Designing an antibody against the sulfur relay protein TusB/DsrH

The target, TusB/DsrH from Aneurinibacillus migulanus: MEKALFILSKQKDQIADDIIAETGNGTVVLVQDAVYRQNEWSLPVYAEKDDVEARGIRSRYELVEIEEILDLIELHSHVIVL

The starting antibody Fv: VH: EVQLVESGGGLVRPGRSLRLSCTVSGFILSDRAISWVRQAPGKGLEWISFINYKSRGSTKEYAASVKGRFTISRDDSKNIAYLQMNSLKTEDTAVYYCTRVLYRKLGNYSSWIMDVWGQGTTVTVSS VL: DIQMTQSPSSLSASVGDRVTITCRTSQDILIALAWYQQKPGKAPKLLIFDASDLLTGVPSRFSGSGSGTVFTLTISSLQPEDFAAYYCQQGFIFPLTFGQGTRLEIK

Folding the sequences together gives this model.
């Protein structure tokens, strides 16, 4: 079974939320304004460190560096940018 | 697309030095970790050295078999990684591969994986 | 250091056979295990990461399983191009280590 990698950039996007809920598996990475999100997904969720720090917020999600996101992209067969 | 190309292998006498180069293309070296892995004739794979990406301080790791004799380094402006091999021994005879190393993070778990390998360069250490 | 032991060390099989290779680790590595294929005269090629996840482009007849200290690589229906050496690798802690390899030969 191939796992999806969802990369979200928007704070609010119901279409993205619906796609993730319907898919039901994979990993979510939050970049840019998506780091403001407070969603409670049952999937692993990570927030990009520099985007979190630049906005002066405390993320509820584990932080990842941009280089780690690039490595995730290399390893996933289905990368969905929303 | 993504390529790693090793060079600098050859025949050398014990006690001498040799520098291997790993020239990368198709990705930005400063964003990626690099390892060297060697394979002696007829033997399995042995990881020998690692250098992390720039934002993690380009920190280095070595196998006990080479620590103190080999030095890994990188020149991100040239997209080249290096392996300086000093005090070479006959047991260092191997094909030397340069690899791109990916970092997999999932919660409290992490893993280092070698996703792209060069073709290898042969080092023969013989009296 | 984490010791990696593969079994068998070598294996003869026919096209169409199901083949299983086992990798045992000296300590718990969760799922931080990768499998590589190496054909004669060629560099290794990554097949499986995180114990069970296939890299894009790897044929679906390859599968991986396991966690903790015991892992398996299975080829469900052996093809001529699958005759190669196979290595497991732990990525959990430095130094990174490989199993000693399994040579898969045609019967």
């Amino acid at each position: 079974m191939e796992k999806a990698l969802f990369i979200l950039s928007k704070q609010k996007d119901q279409i993205a939320d619906d796609i993730i809920a319907e898919t039901g598996n994979g990993t979510v990475v939050l970049v840019q304004d998506a780091v403001y999100r407070q969603n409670e997904w049952s999937l692993p969720v990570y927030a990009e460190k520099d985007d979190v720090e630049a906005r002066g917020i405390r993320s509820r999600y584990e932080l990842v560096e941009i280089e780690e996101i690039l490595d995730l992209i290399e390893l996933h067969s289905h990368v969905i940018v929303l | 697309e993504v390529q790693l190309v090793e060079s600098g292998g050859g025949l050398v006498r014990p006690g001498r030095s040799l520098r291997l180069s790993c020239t990368v293309s198709g990705f930005i070296l400063s964003d990626r970790a690099i390892s060297w892995v060697r394979q002696a004739p007829g033997k399995g794979l042995e990881w020998i050295s690692f250098i992390n990406y720039k934002s993690r301080g380009s920190t280095k790791e070595y196998a006990a078999s080479v620590k103190g004799r080999f030095t890994i380094s990188r020149d991100d402006s040239k997209n080249i990684a290096y392996l300086q091999m000093n005090s070479l021994k006959t047991e260092d005879t191997a094909v030397y591969y340069c690899t791109r190393v990916l970092y997999r993070k999932l919660g409290n778990y992490s893993s280092w994986i070698m996703d792209v390998w060069g073709q290898g360069t042969t080092v023969t250490v013989s009296s | 250091d984490i010791q990696m032991t593969q079994s068998p060390s070598s294996l003869s099989a026919s096209v169409g056979d199901r083949v299983t290779i086992t990798c045992r680790t000296s300590q718990d590595i969760l799922i931080a295990l990768a499998w590589y294929q190496q054909k004669p005269g060629k560099a290794p090629k990554l097949l499986i990461f995180d114990a069970s996840d296939l890299l894009t482009g790897v044929p679906s007849r390859f599968s991986g399983s396991g966690s903790g200290t015991v892992f398996t690589l299975t080829i469900s229906s052996l093809q001529p191009e699958d005759f190669a050496a196979y290595y497991c690798q732990q990525g959990f802690i430095f130094p990174l280590t490989f199993g000693q390899g399994t040579r898969l030969e045609i019967k």

The site centers on the target's helical residues Glu67, Glu68, Leu70, Asp71, Leu72, Glu74 and Leu75, flanked by strand residue Tyr46 and loop residues Lys3, Glu62 to Glu65, His76 and Ser77. Antibody residues are marked VH or VL and numbered sequentially along each chain; unmarked residues are the target's. All structures and binding effects here are model predictions, not experimental findings. Each round edits the parent sequence, the best design so far.

Round 1 puts tyrosine in place of VH Asp31 and lysine in place of VH Arg32, both in CDR-H1. The starting design has no reliable pose, so their original contacts are unknown. The variant ranks higher and becomes the parent sequence. VH Tyr31 rests against Glu67 and Leu70, while VH Lys32 forms salt bridges with Asp71 and Glu74. Removing a negative charge beside an acidic helix plausibly helps.

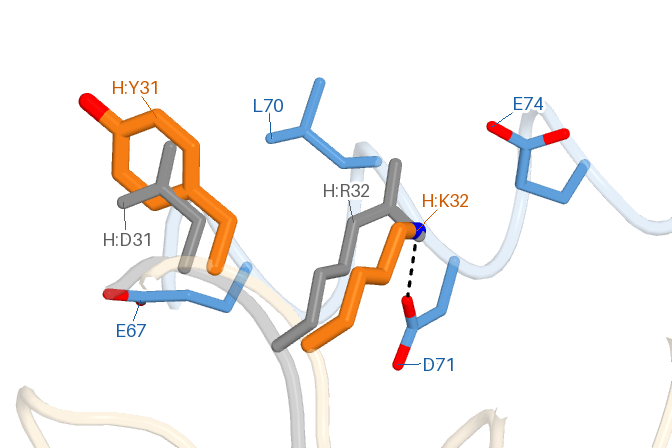
VH Asp31 to tyrosine and VH Arg32 to lysine near Glu67, Leu70, Asp71 and Glu74, with old side chains gray, new ones orange and target residues blue. Only one of the repeated predictions is pictured each time, with dashes for its possible hydrogen bonds; a bond that most other predictions lack is treated as absent in the text.

Round 2 tries proline in place of VH Leu102, which lies against Asp71, Glu74 and Leu75, and isoleucine in place of framework residue VL Phe49, which touches Leu75. Proline also replaces VL Leu54, which has no steady contact. The combination is predicted to be damaging. The model cannot place this variant, perhaps because packing around Leu75 is disturbed or the prolines distort their loops.

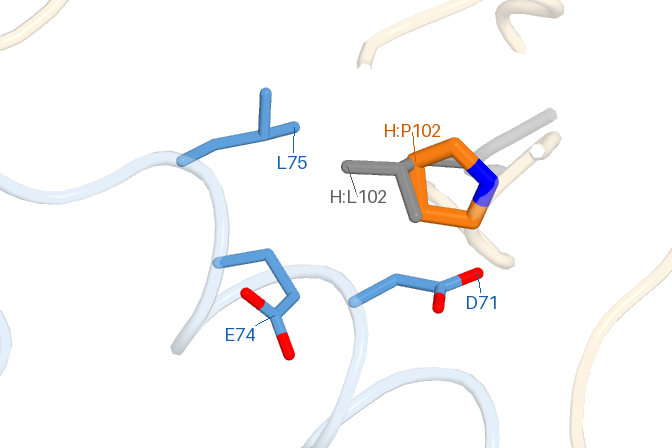
VH Leu102 to proline, overlaid on the parent's pose near Asp71, Glu74 and Leu75.

Round 3 puts arginine in place of both the salt-bridging VH Lys32 and VH Tyr103, which contacts Glu68 and hydrogen-bonds to Asp71 through its backbone. Valine replaces VH Arg104, which leans on Leu72 and Leu75. The edits are predicted to be tolerated, and the parent sequence stays. VH Arg32 keeps the salt bridges and adds Leu70. VH Arg103 pairs with Glu68, but VH Arg56 loses that partner, and VH Val104 misses Leu72. Gains and losses may cancel.

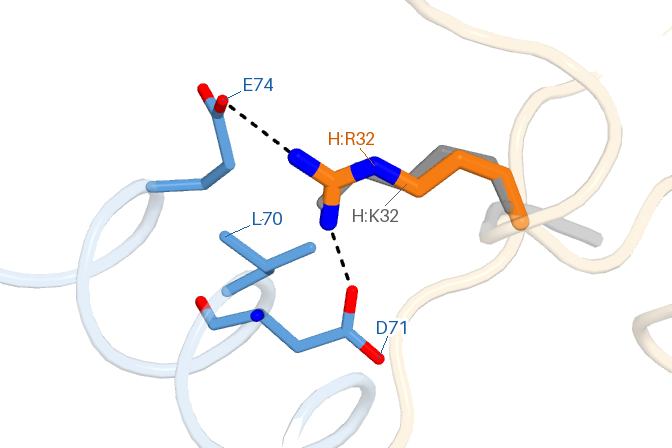
VH Lys32 to arginine near Leu70, Asp71 and Glu74.

Round 4 brings glutamate in place of VL Phe49, beside Leu75, and valine in place of VL Thr56, which touches Ser77. Predicted affinity decreases sharply. No dependable pose emerges. A carboxylate is probably a poor neighbor for a leucine on an acidic surface, though the valine may contribute.

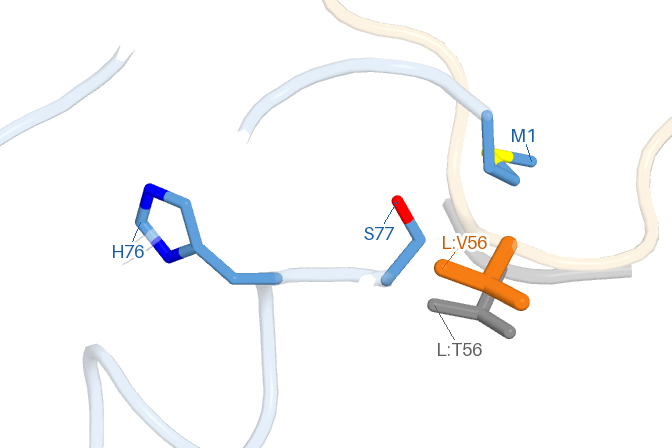
VL Thr56 to valine, overlaid on the parent's pose near Met1, His76 and Ser77.

Round 5 combines arginine in place of VH Lys32, leucine in place of VH Ile113, which grazes Leu75, and tyrosine in place of VL Asp53, which pairs with Lys3. This variant underperforms badly in silico. Its placement is uncertain. Since the same arginine was tolerated in round 3, suspicion falls on the lost Lys3 salt bridge or the reshaped side chain near Leu75.

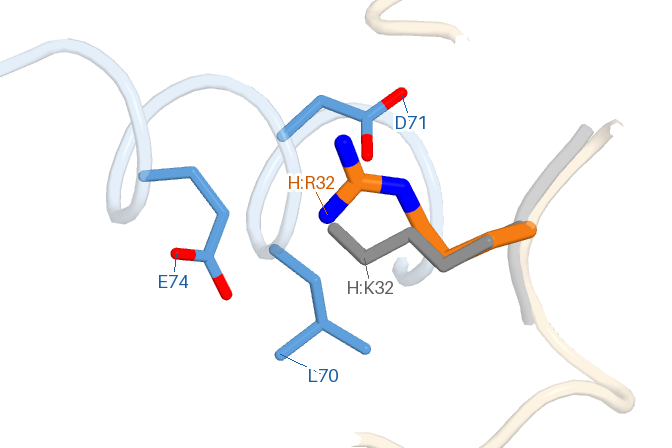
VH Lys32 to arginine, overlaid on the parent's pose near Leu70, Asp71 and Glu74.

Round 6 tests leucine in place of VH Arg104, against Leu72 and Leu75, and glycine in place of VH Asn108, which has no lasting contact. The ranking is essentially unchanged, and neither edit is kept. VH Leu104 covers the same leucines, while VH Gly108 just brushes Glu62. Position 104 seems to contribute nonpolar packing more than charge.

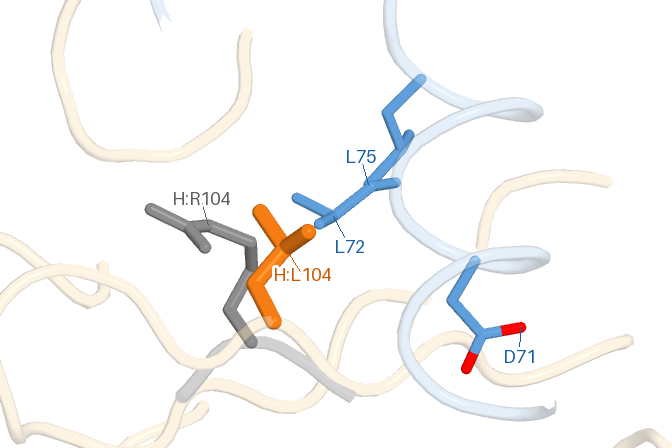
VH Arg104 to leucine near Asp71, Leu72 and Leu75.

Round 7 puts glycine in place of VH Tyr103, the neighbor of Glu68 and Asp71, and arginine in place of VH Lys105, which pairs with Glu62. The pair is predicted to stabilize the complex, and both edits carry forward. VH Gly103 keeps the backbone hydrogen bond to Asp71. VH Arg105 bridges Glu62 and Glu68, hydrogen-bonds to the Leu63 backbone, and meets Tyr46 through packing and a backbone hydrogen bond. Arginine's broad guanidinium group can serve several partners, and removing the tyrosine ring may clear its way to Glu68.

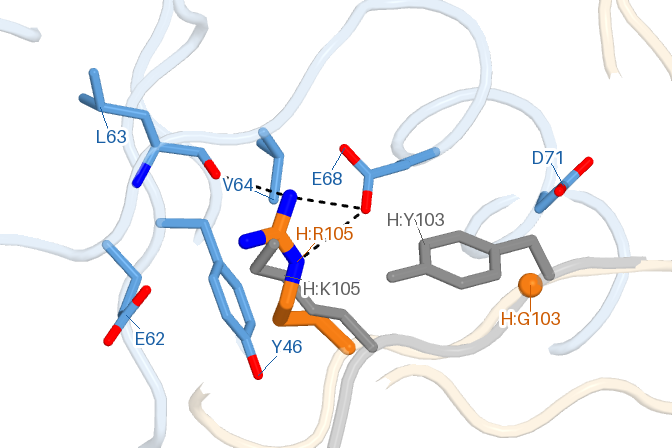
VH Lys105 to arginine and VH Tyr103 to glycine near Tyr46, Glu62, Leu63, Val64, Glu68 and Asp71.

Round 8 introduces tyrosine in place of VH Ser58 and histidine in place of VH Leu106, neither a steady contact, plus arginine in place of VL Leu55, which skims Leu75. Predicted affinity increases greatly, making this the new parent sequence. VL Arg55 hydrogen-bonds to the Glu74 backbone. VH His106 grazes Tyr46, and VH Tyr58 still has no regular partner. VH Arg105 adds packing on Val64 and VH Gly107 gains a backbone hydrogen bond to Tyr46, although VH Lys32 lets go of Glu74. Better anchoring at both ends of the site may explain the gain, but no edit is isolated.

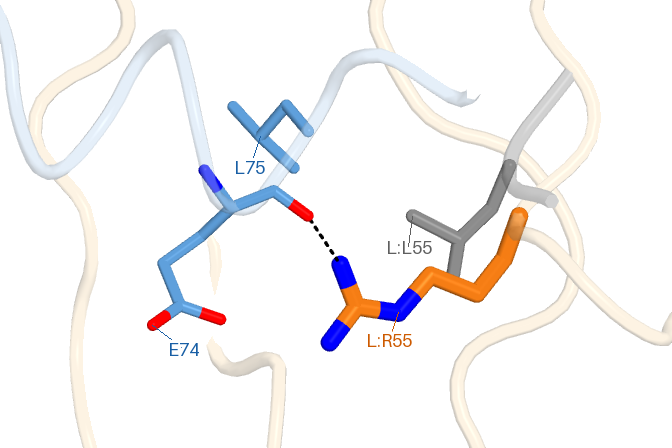
VL Leu55 to arginine near Glu74 and Leu75.

Round 9 uses alanine in place of VH Ser55, which hydrogen-bonds to Glu67, valine in place of VH Gly107, beside Tyr46, and phenylalanine in place of VH Ile113, near Leu75. The design ranks far lower. It has no settled pose. Alanine lacks serine's hydroxyl, and the bulkier residues may crowd CDR-H3.

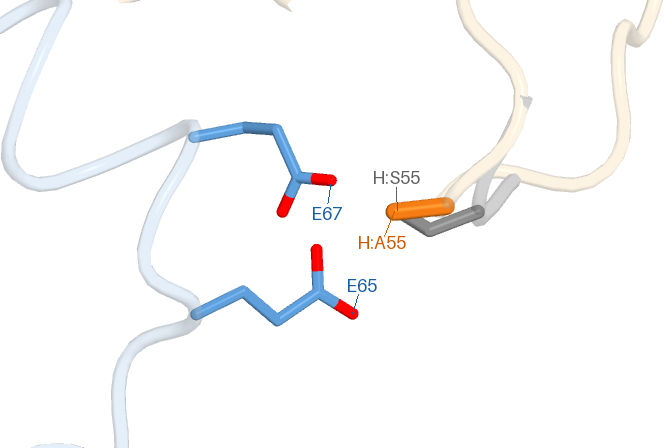
VH Ser55 to alanine, overlaid on the parent's pose near Glu65 and Glu67.

Round 10 puts arginine in place of VH Tyr31, against Glu67 and Leu70, and of VH Leu102, against Asp71, Glu74 and Leu75. These edits are predicted to destabilize the complex severely. The model finds no convincing arrangement. Even beside acidic residues, positive charge apparently cannot stand in for packing at one or both positions.

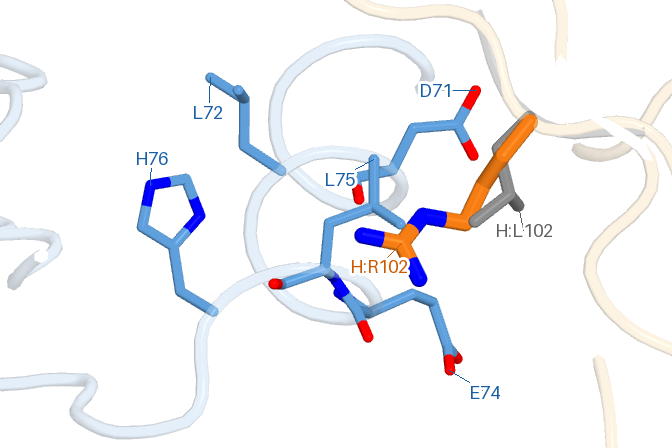
VH Leu102 to arginine, overlaid on the parent's pose near Asp71, Leu72, Glu74, Leu75 and His76.

Round 11 has leucine in place of VH Tyr31, on Glu67 and Leu70, and histidine in place of VL Arg55, the partner of the Glu74 backbone. The result is predicted to be highly damaging. The pose is unresolved. Leucine lacks the flat ring, and histidine is shorter than arginine and mostly neutral, so either contact could suffer.

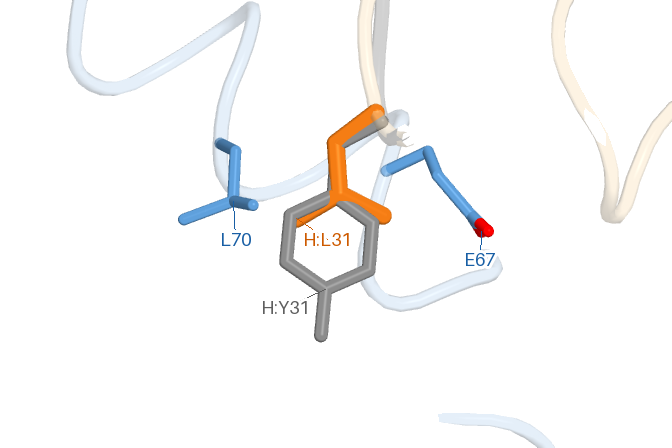
VH Tyr31 to leucine, overlaid on the parent's pose near Glu67 and Leu70.

Round 12 revisits those positions with phenylalanine in place of both VH Tyr31 and VL Arg55, and adds lysine in place of VH Arg105, which reaches from Tyr46 to Glu68. The variant underperforms in silico. VH Phe31 preserves the tyrosine's packing. VH Lys105 holds Tyr46 and Glu68 but loses Glu62, Leu63 and Val64, while VL Phe55 trades the Glu74 hydrogen bond for contact with Leu75. The missing arginines are the likelier cause.

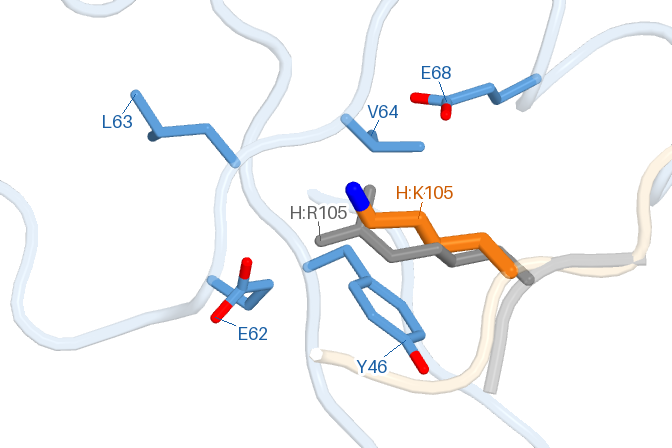
VH Arg105 to lysine near Tyr46, Glu62, Leu63, Val64 and Glu68.

Round 13 tries histidine in place of VH Tyr53, which hydrogen-bonds to Glu65 and lies against Glu67, and proline in place of VL Leu54, which has no stable contact. Predicted affinity decreases. VH His53 retains Glu67 but loses the hydrogen bond, probably because it is shorter. VL Pro54, only just touching Glu2, may also cost something.

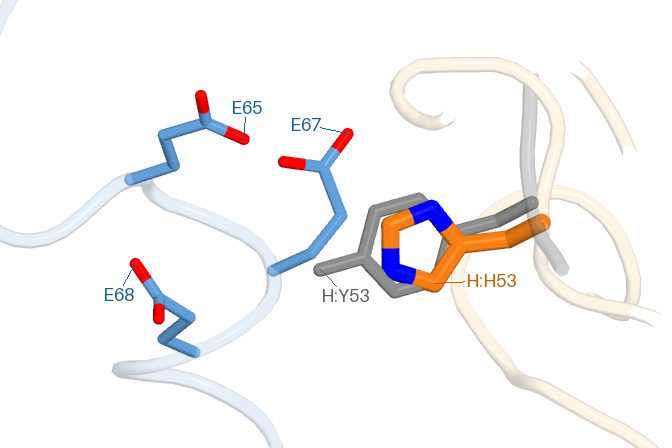
VH Tyr53 to histidine near Glu65, Glu67 and Glu68.

Round 14 puts arginine in place of VH Lys32, now paired with Asp71, and tyrosine in place of VH His106, at the edge of Tyr46. This design ranks much lower. VH Arg32 gains contacts with Leu70 and Glu74, but VH Arg105 stops packing against Tyr46 and Val64, and VH Gly107 loses its hydrogen bond. The larger ring at VH 106 may unseat CDR-H3, outweighing those gains.

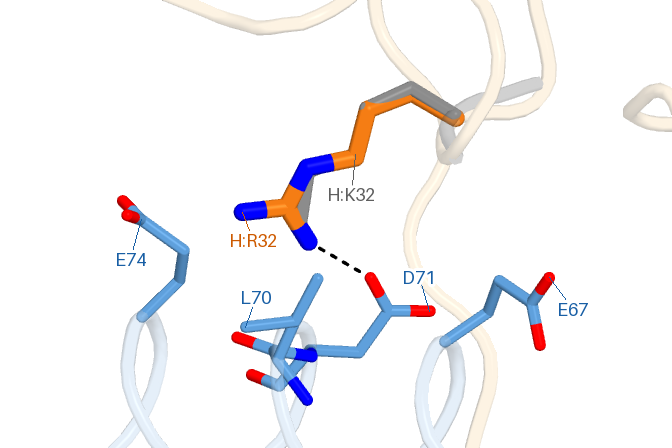
VH Lys32 to arginine near Glu67, Leu70, Asp71 and Glu74.

Round 15 brings serine in place of VL Phe49, on Leu75, and glutamine in place of VL Arg55, at the Glu74 backbone. The edits are predicted to destabilize the complex strongly. No clear pose remains, plausibly because both the aromatic packing and the positive charge near the helix end are gone.

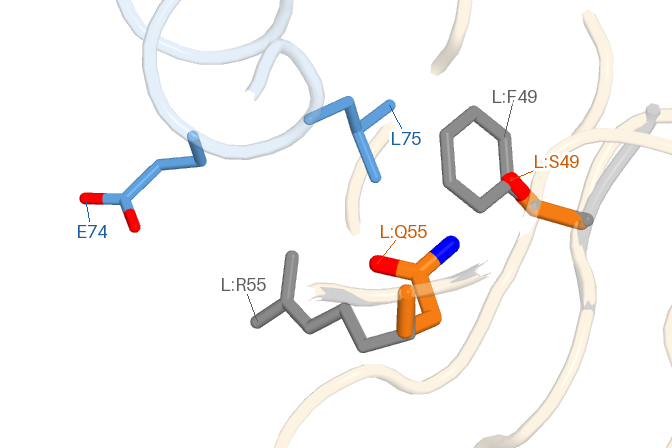
VL Arg55 to glutamine and VL Phe49 to serine, overlaid on the parent's pose near Glu74 and Leu75.

The best design comes from round 8 and ranks far above the start, with a moderately confident predicted interface. It carries VH Tyr31, Lys32, Tyr58, Gly103, Arg105 and His106, plus VL Arg55.

Its sequence: VH: EVQLVESGGGLVRPGRSLRLSCTVSGFILSYKAISWVRQAPGKGLEWISFINYKSRGYTKEYAASVKGRFTISRDDSKNIAYLQMNSLKTEDTAVYYCTRVLGRRHGNYSSWIMDVWGQGTTVTVSS VL: DIQMTQSPSSLSASVGDRVTITCRTSQDILIALAWYQQKPGKAPKLLIFDASDLRTGVPSRFSGSGSGTVFTLTISSLQPEDFAAYYCQQGFIFPLTFGQGTRLEIK

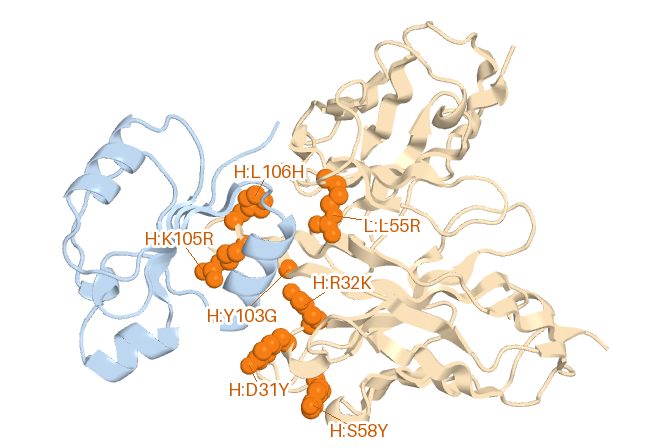
The final complex, with the target pale blue, the antibody pale orange and side chains that differ from the start as orange spheres.

For this target, the predictions favor well-placed positive charges: VH Arg105 between Glu62 and Glu68, VH Lys32 at Asp71, VH Arg56 at Glu65 and Glu68, VH Arg100 at Glu74, and VL Arg55 at the Glu74 backbone. They also favor an aromatic ring at VH 31 over Leu70, and nonpolar packing around Leu75 from VH Leu102, VL Phe49 and either arginine or leucine at VH 104. The hydroxyls of VH Tyr53 and VH Ser55 suit Glu65 and Glu67, while glycines at VH 103 and 107 offer backbone hydrogen bonds to Asp71 and Tyr46.

Because edits were made in groups, individual roles remain inferences. Still, the predictions argue against charged replacements at VH 31, VH 102 and VL 49, prolines in the contacting loops, extra bulk at VH 106 and 107, and giving up VH Arg105 or VL Arg55.